Side-chain swaps in a minibinder for holo-[acyl-carrier-protein] synthase

The target is holo-[acyl-carrier-protein] synthase from a Bacillota bacterium: MIAGIGVDIVEIKRIGKVLDKHGDRFLDRFLTAAEQTYWRQWGARLETLAGYWAAKEAVAKALGTGFTGFGFSDIAIKHNRLGRPTVELTGGAATLAAQIGVSCVWLSISHSAVNAVAMAIGEVRTS

The starting binder has 65 residues: MDKIVEEIAEFLRENPEEQAEDGKILGRAFFPGARFDDETNILWLDDYYRLILPPGEPVQAERLQ

Here is the predicted structure of the unmutated complex.
Amino acid sequence: MIAGIGVDIVEIKRIGKVLDKHGDRFLDRFLTAAEQTYWRQWGARLETLAGYWAAKEAVAKALGTGFTGFGFSDIAIKHNRLGRPTVELTGGAATLAAQIGVSCVWLSISHSAVNAVAMAIGEVRTS
Amino acid sequence: MDKIVEEIAEFLRENPEEQAEDGKILGRAFFPGARFDDETNILWLDDYYRLILPPGEPVQAERLQ
Repeated sequence: MIAGIGVDIVEIKRIGKVLDKHGDRFLDRFLTAAEQTYWRQWGARLETLAGYWAAKEAVAKALGTGFTGFGFSDIAIKHNRLGRPTVELTGGAATLAAQIGVSCVWLSISHSAVNAVAMAIGEVRTS
Repeated sequence: MDKIVEEIAEFLRENPEEQAEDGKILGRAFFPGARFDDETNILWLDDYYRLILPPGEPVQAERLQ
């Protein structure tokens, strides 16, 4: 059963402007340490960073509350062996997911030259 | 005035034509629960601060009691 859906789109250049001005202060507010390491390891590409932003916004929307009671770093974007993004929830985000019965969150990320877009689906498993 | 709110306002003042869209990113980064009202061009950061972001005009940061 689908408990919620979220979508978000963000301009890649706008993420770039914020990164240029605030550097690590921006990254520390929105990425976990593991995400920053992965991002730097794979070229520190701006479109990837914008994709993470859109993804976390989409996940927060799919949980139904936006970022209420948790922050961006409570939603971690990981990658499986095929390189596809997956979602790990921690802290307040994990607590909320348990409260509303969401057992997993599906994620897809895409970008053009200008925008990054992400879609998230919160799933309740009824077994 | 909160130090980070002032820094956000100073950043936005560098390019007033873009401040609404730039403010949405910065506001959410530092205040994840921030919300923007497209009707009024007000970015509500939290219970204590808001940014008034009229297109092409200087940002105004306000403390709410």

The site is largely helical and rich in positive charge, supplied by target Arg14, Lys17, Lys21, Arg25 and Arg29. Among these lie His22 and the nonpolar Ile15, Val18, Phe26 and Trp53, with Glu57, Phe67 and Phe72 extending the surface. The binder meets it mainly through its second helix, supported by the first helix and adjoining loops. All structures and binding effects here are computed predictions, not experimental measurements. Each candidate is made from the best design so far, called the parent, and compared with it.

The first candidate changes binder glutamate 18 to aspartate, shortening a loop residue that forms a salt bridge with target Arg14. Predicted binding is about the same, and the parent stays. Asp18 keeps the bridge and also reaches target Lys17, to no evident benefit.

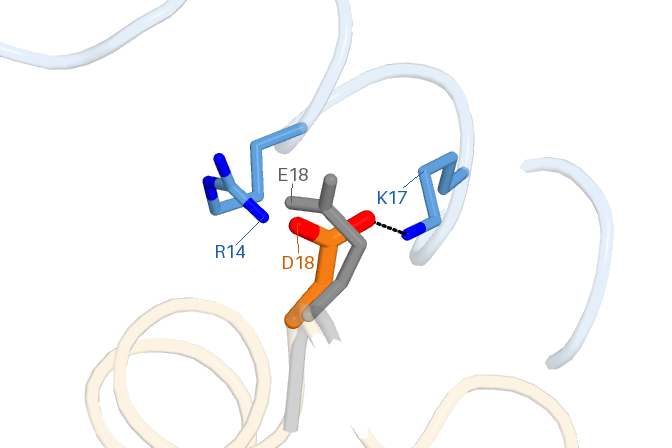
Glutamate 18 (gray, the old side chain) to aspartate (orange, the new), with target Arg14 and Lys17 in blue. Each close-up shows one of several predicted models, with close polar atoms joined by dashes; the text follows the consensus of the predictions, so the two can differ.

The next candidate combines glutamate 7 to aspartate with proline 32 to tyrosine. Binder Glu7, in the first helix, pairs with target Arg25, while Pro32, in a loop, rests against target Phe67 and Gly71. The candidate is far less likely to bind, by the model, and is dropped. It has no reliable placement on the target, so contacts cannot show which swap is responsible.

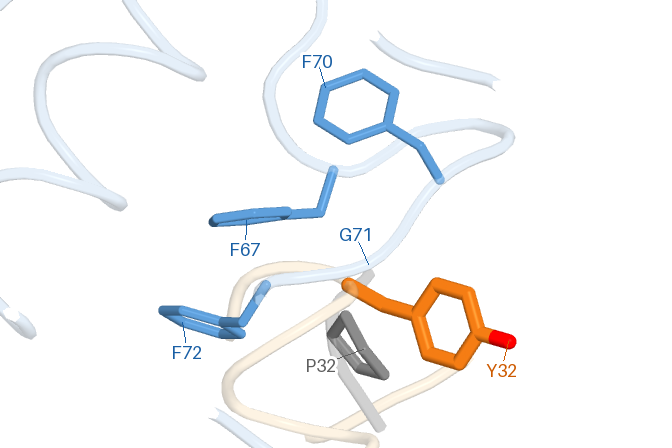
Proline 32 to tyrosine, laid onto the parent's pose, with target Phe67, Phe70, Gly71 and Phe72.

Glutamate 7 to aspartate is then tried alone, again shortening the partner of target Arg25. The swap is predicted to be harmless, but brings no gain and is not kept. Asp7 retains the salt bridge, which points to binder Tyr32 as the likely trouble in the preceding pair.

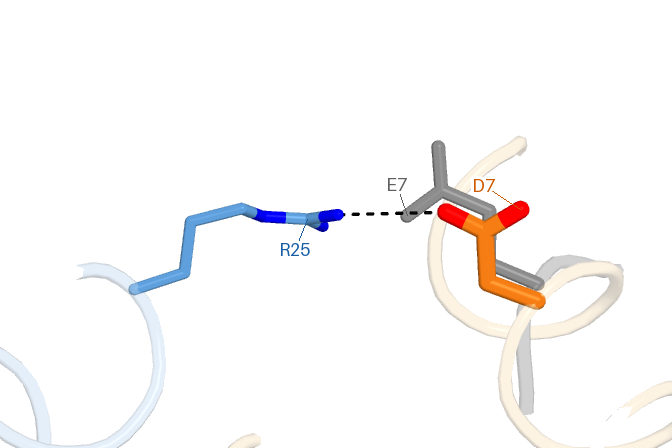
Glutamate 7 to aspartate, beside target Arg25.

In the binder's second helix, aspartate 22 to glycine removes a side chain that bridges to target Arg14 and Lys17. Predicted affinity falls, and the parent stands. The model finds no dependable pose. Glycine gives up side-chain contact and tends to loosen helices, and either effect could contribute.

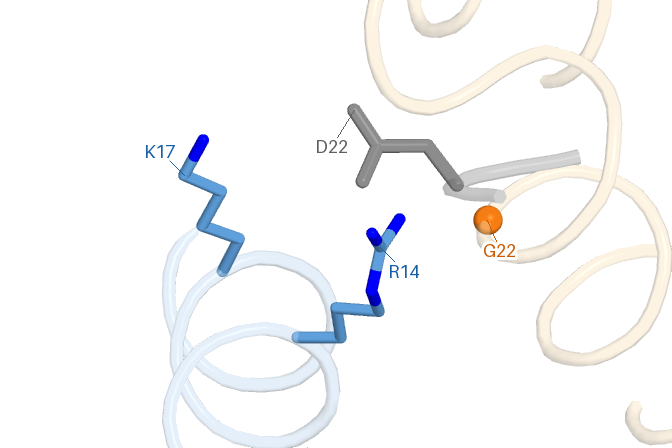
Aspartate 22 to glycine, with target Arg14 and Lys17.

Aspartate 22 to leucine replaces the same bridging residue, together with arginine 50 to threonine in the binder's third strand, which has no steady contact with the target. Predicted binding is weaker, and neither swap is kept. The bound arrangement is uncertain, and the two effects cannot be separated.

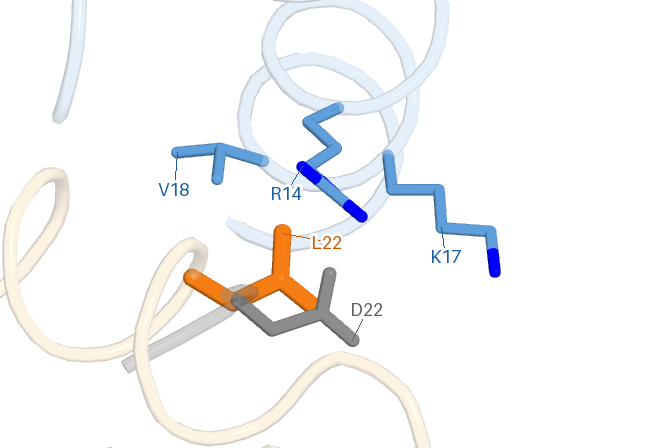
Aspartate 22 to leucine, with target Arg14, Lys17 and Val18.

Leucine 26 to tyrosine alters a second-helix residue that lies against target Val18 and His22. Predicted affinity rises, and this candidate becomes the parent. Tyr26 preserves that packing and adds a hydrogen bond to target His22. Nearby, binder Ile25 gains contact with target Val10 and loses Ile15 and Phe26. The hydrogen bond is a plausible source of the gain, since leucine's side chain offers histidine no polar partner.

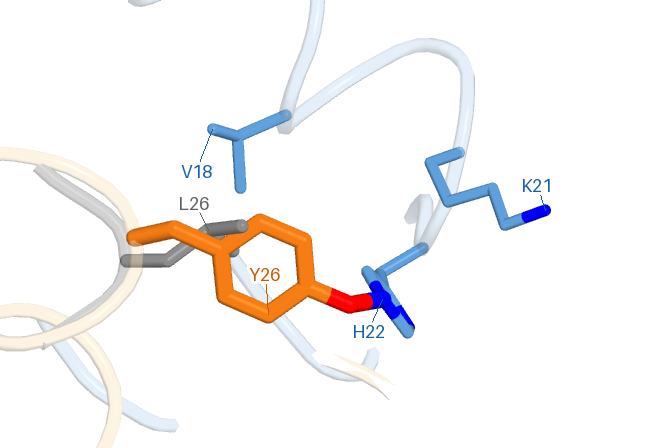
Leucine 26 to tyrosine, with target Val18, Lys21 and His22.

Isoleucine 4 to glutamate comes next, with arginine 28 to lysine. Binder Ile4, in the first helix, only grazes target Arg25; Arg28, in the second, leans on target Trp53 and pairs with Glu57. Predicted affinity is essentially unchanged, so the parent remains. Glu4 bridges to target Arg25 and Arg29, and Lys28 keeps arginine's partners. Added salt bridges need not help, perhaps because exposed charges are already well served by water.

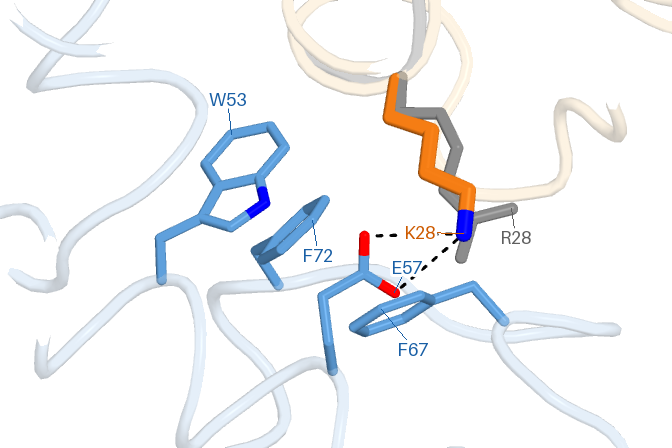
Arginine 28 to lysine, with target Trp53, Glu57, Phe67 and Phe72.

Another candidate joins isoleucine 4 to glutamate, at the light contact with target Arg25, and glutamate 18 to aspartate, at the bridge to target Arg14. The pair is predicted to be harmful and is set aside. Glu4 again bridges to target Arg25 and Arg29, and Asp18 holds Arg14, but binder Ala29 loses a backbone hydrogen bond to target Arg29. A small shift in the helix's seating may outweigh the new charge pairs.

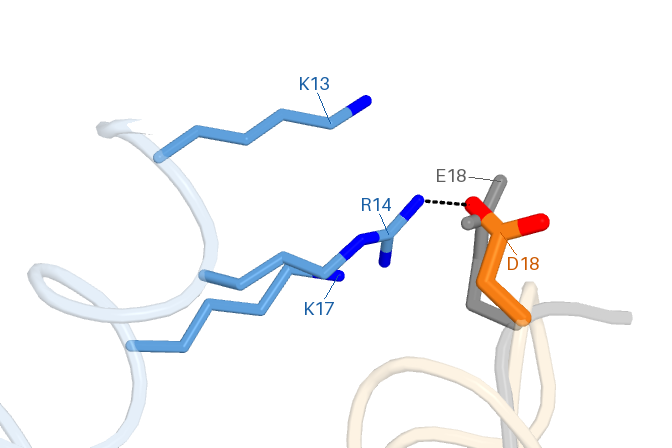
Glutamate 18 to aspartate, with target Lys13, Arg14 and Lys17.

Glutamine 19 to arginine and arginine 28 to lysine both fall in the binder's second helix. Gln19 has no lasting target contact, whereas Arg28 engages target Trp53 and Glu57. Predicted binding is far weaker, and the parent is retained. No trustworthy pose emerges, leaving the loss unexplained.

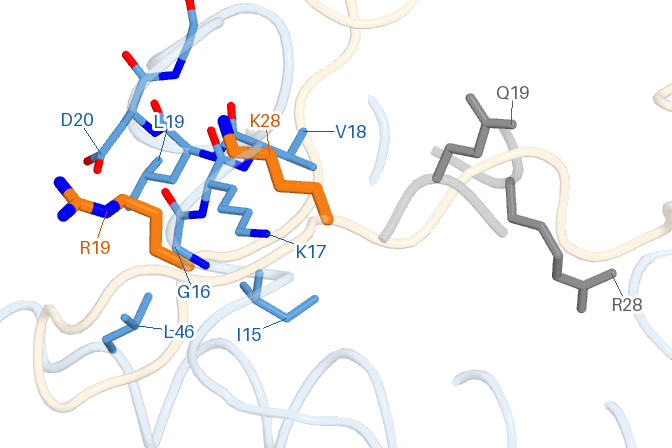
Arginine 28 to lysine and glutamine 19 to arginine, laid onto the parent's pose, with target Ile15 through Lys21 and Leu46.

Proline 32 to serine changes the binder loop residue that, in this parent, touches target Phe67, Gly71 and Phe72. Predicted affinity falls sharply, and the swap is discarded. The model cannot place this binder with confidence. Serine and the earlier tyrosine both lack proline's backbone constraint, so the ring may matter for shaping the loop.

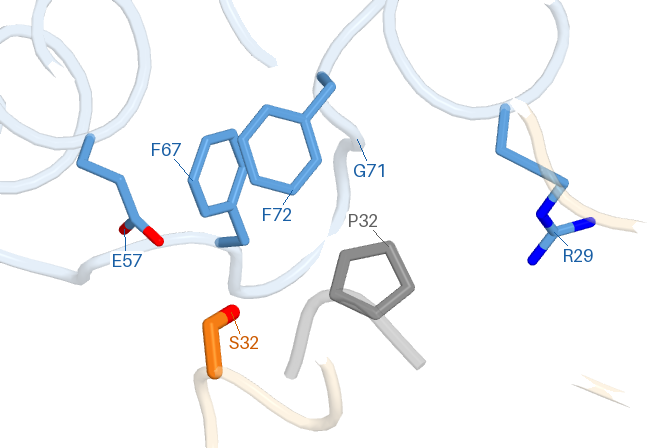
Proline 32 to serine, laid onto the parent's pose, with target Arg29, Glu57, Phe67, Gly71 and Phe72.

Glutamate 18 to aspartate is now paired with aspartate 22 to leucine. Both old residues bridge to target Arg14, and Asp22 also to Lys17. This candidate is more likely to bind, by the model, and both swaps pass into the parent. Asp18 keeps its bridge despite lying near the like charge of target Glu11, while Leu22 lies along target Arg14 and Lys17. Binder Phe11 gains contact with target Val18, and binder Ile25 with target Arg14 and Ile15.

Arginine and lysine have hydrocarbon stems that can suit leucine. Yet Leu22 also appears in an earlier losing pair, so any benefit probably depends on the accompanying residues, and neither swap can take the credit alone.

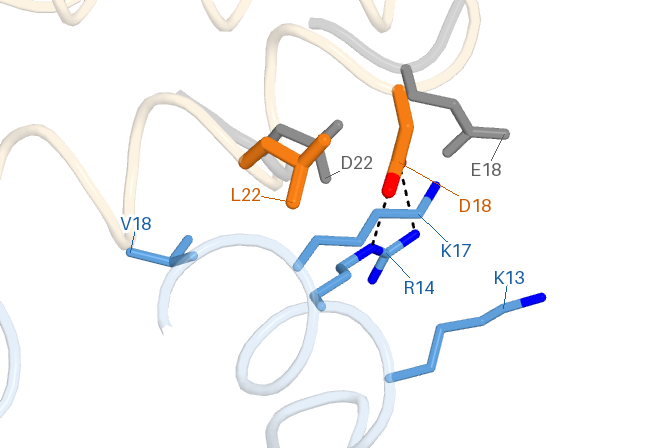
Aspartate 22 to leucine and glutamate 18 to aspartate, with target Lys13, Arg14, Lys17 and Val18.

Glutamine 19 to arginine and arginine 28 to lysine return on this parent, where Gln19 still lacks a steady partner and Arg28 still meets target Trp53 and Glu57. Predicted binding is stronger, and both are carried forward. Arg19 makes no stable target contact; Lys28 keeps the old partners and adds target Phe72. That contact hardly explains the reversal, but the parents differ only at binder positions 18 and 22, suggesting that these govern how the pair is received.

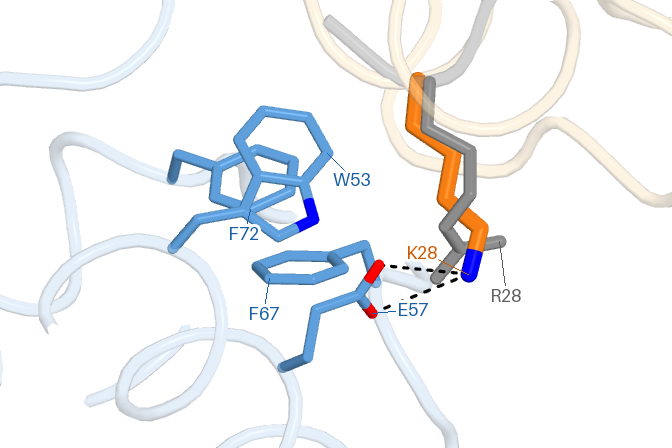
Arginine 28 to lysine, among target Trp53, Glu57, Phe67 and Phe72.

Lysine 28 to tryptophan puts a large ring where the binder touches target Trp53 and Phe72 and pairs with Glu57. The swap is predicted to be very harmful and is not kept. Trp28 contacts all of these and target Phe67, but cannot form the salt bridge. Binder Phe30 gains target Phe26, while binder Phe11, Glu14 and Pro32 lose target Val18, Lys21 and Phe67, respectively. Aromatic bulk seems a poor substitute for a flexible positive side chain here.

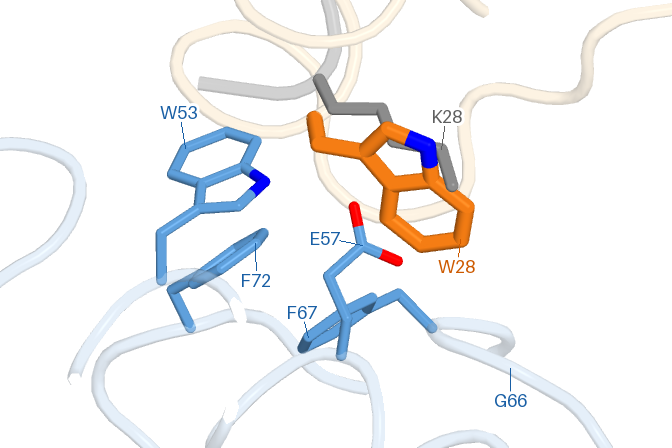
Lysine 28 to tryptophan, with target Trp53, Glu57, Gly66, Phe67 and Phe72.

Glutamate 7 to methionine is tried with phenylalanine 30 to leucine. Binder Glu7 pairs with target Arg25; Phe30, in the second helix, lies against target Arg25 and Arg29 and has a backbone hydrogen bond to the latter. Predicted affinity falls steeply, and the parent stays. No credible pose is found. The loss of the charge, the ring or both could be responsible.

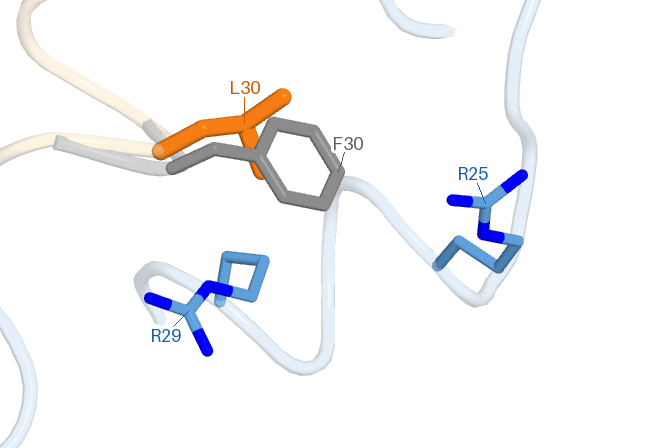
Phenylalanine 30 to leucine, laid onto the parent's pose, with target Arg25 and Arg29.

Aspartate 47 to lysine reverses a charge at a binder loop position without steady target contact. The swap is predicted to be harmless, though it is not adopted. Lys47 likewise stays off the interface, which probably accounts for the indifference.

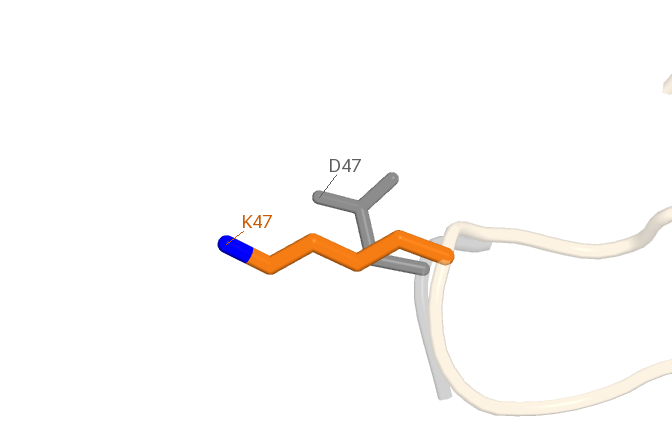
Aspartate 47 to lysine, with no target residue near enough to draw.

Glutamate 21 to arginine reverses a charge in the second helix, where the binder rests against target Arg14. Predicted binding is weaker, so Glu21 stays. Arg21 keeps the contact but brings positive charges together. Repulsion is the likely cost, showing how charge can matter even where there is no salt bridge to lose.

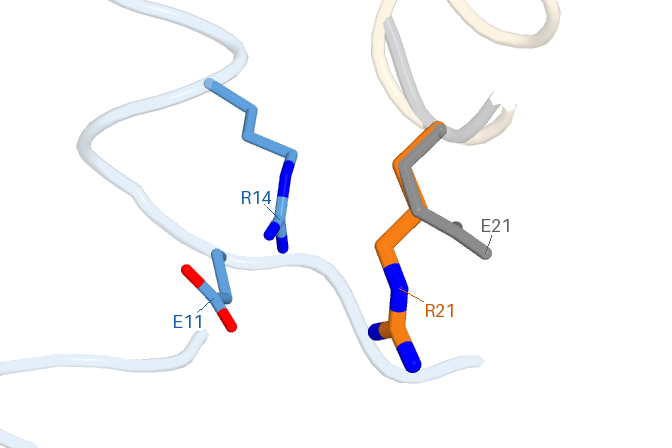
Glutamate 21 to arginine, with target Glu11 and Arg14.

In the binder's first helix, glutamate 7 to threonine accompanies phenylalanine 11 to asparagine. Glu7 bridges to target Arg25, and Phe11 covers target Lys17, Val18 and Lys21. The candidate is less likely to bind, by the model, and is dropped. Thr7 touches target Lys21 and His22, while Asn11 touches Lys21 and hydrogen bonds to the backbone of target Lys17. Binder Ile4 and Asn15 gain contacts, but binder Ile25, Ala29 and Pro32 lose their links to target Val18, Arg29 and Phe67, respectively. The new interactions apparently do not repay those surrendered.

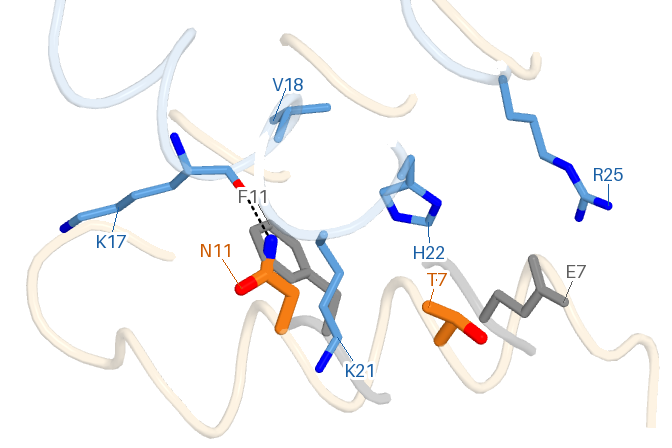
Phenylalanine 11 to asparagine and glutamate 7 to threonine, with target Lys17, Val18, Lys21, His22 and Arg25.

Glutamate 7 to histidine changes only the binder's acidic partner for target Arg25. Predicted binding is much weaker, and the parent is retained. His7 makes no salt bridge and merely brushes target His22. Since aspartate alone is tolerated here, negative charge appears to matter more than exact length.

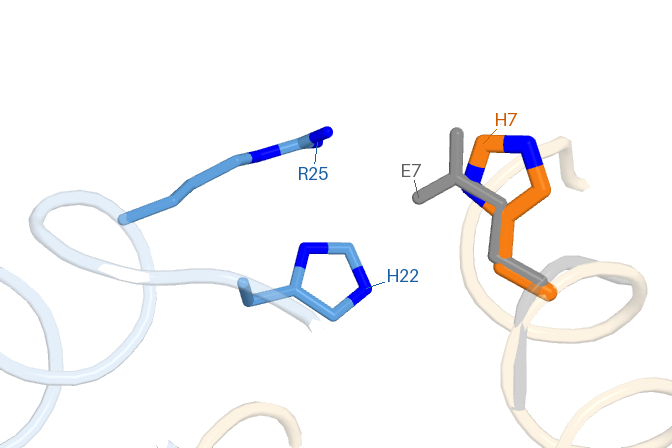
Glutamate 7 to histidine, with target His22 and Arg25.

Tyrosine 26 to glutamine replaces the binder ring that sits against target Val18 and His22 and hydrogen bonds to the histidine. Predicted affinity rises greatly, and the swap is kept. Gln26 preserves both the packing and the hydrogen bond. Binder Phe30 now reaches target His22 and Phe26, and Lys28 settles against target Glu57, while binder Phe11, Glu14 and Pro32 lose target Val18, Lys21 and Phe67, respectively. A slimmer polar side chain may satisfy the histidine while letting the second helix seat better. The same losses accompany binder Trp28, so they alone do not decide an outcome.

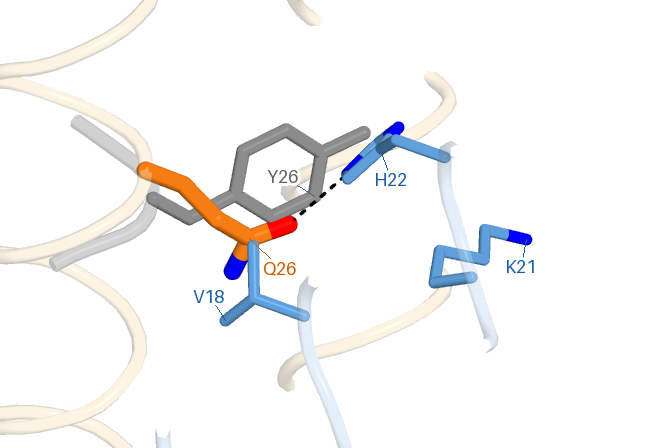
Tyrosine 26 to glutamine, with target Val18, Lys21 and His22.

This candidate is the best overall, with a confidently modelled interface and far stronger predicted binding than the start. It carries Asp18, Arg19, Leu22, Gln26 and Lys28: MDKIVEEIAEFLRENPEDRAELGKIQGKAFFPGARFDDETNILWLDDYYRLILPPGEPVQAERLQ

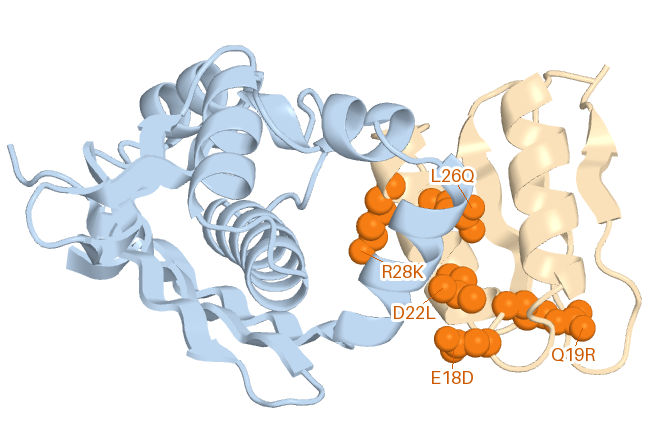
The final complex, with the target pale blue, the binder pale orange and side chains that differ from the start as orange spheres.

The predictions favor a binder whose second helix carries the interface, with nonpolar Ile25, Ala29 and Phe30 covering the patch around target Val18, Phe26 and Trp53, although none of these is swapped alone. The clearest gains come at binder position 26, from a side chain that both packs and hydrogen bonds to target His22, with glutamine preferred to tyrosine. Position 28 suits lysine or arginine, able to lie along target Trp53 and pair with Glu57.

Around this core, the predictions favor an acid at binder position 7 for target Arg25, and retain Phe11 against target Lys17 and Lys21. Near target Arg14, they favor binder Asp18 and Leu22 as a pair, and favor Arg19 with Lys28 only once that pair is present. They argue against glycine at binder position 22, arginine at 21, tryptophan at 28 and replacing Pro32, even though that proline's target contacts fade in the final model.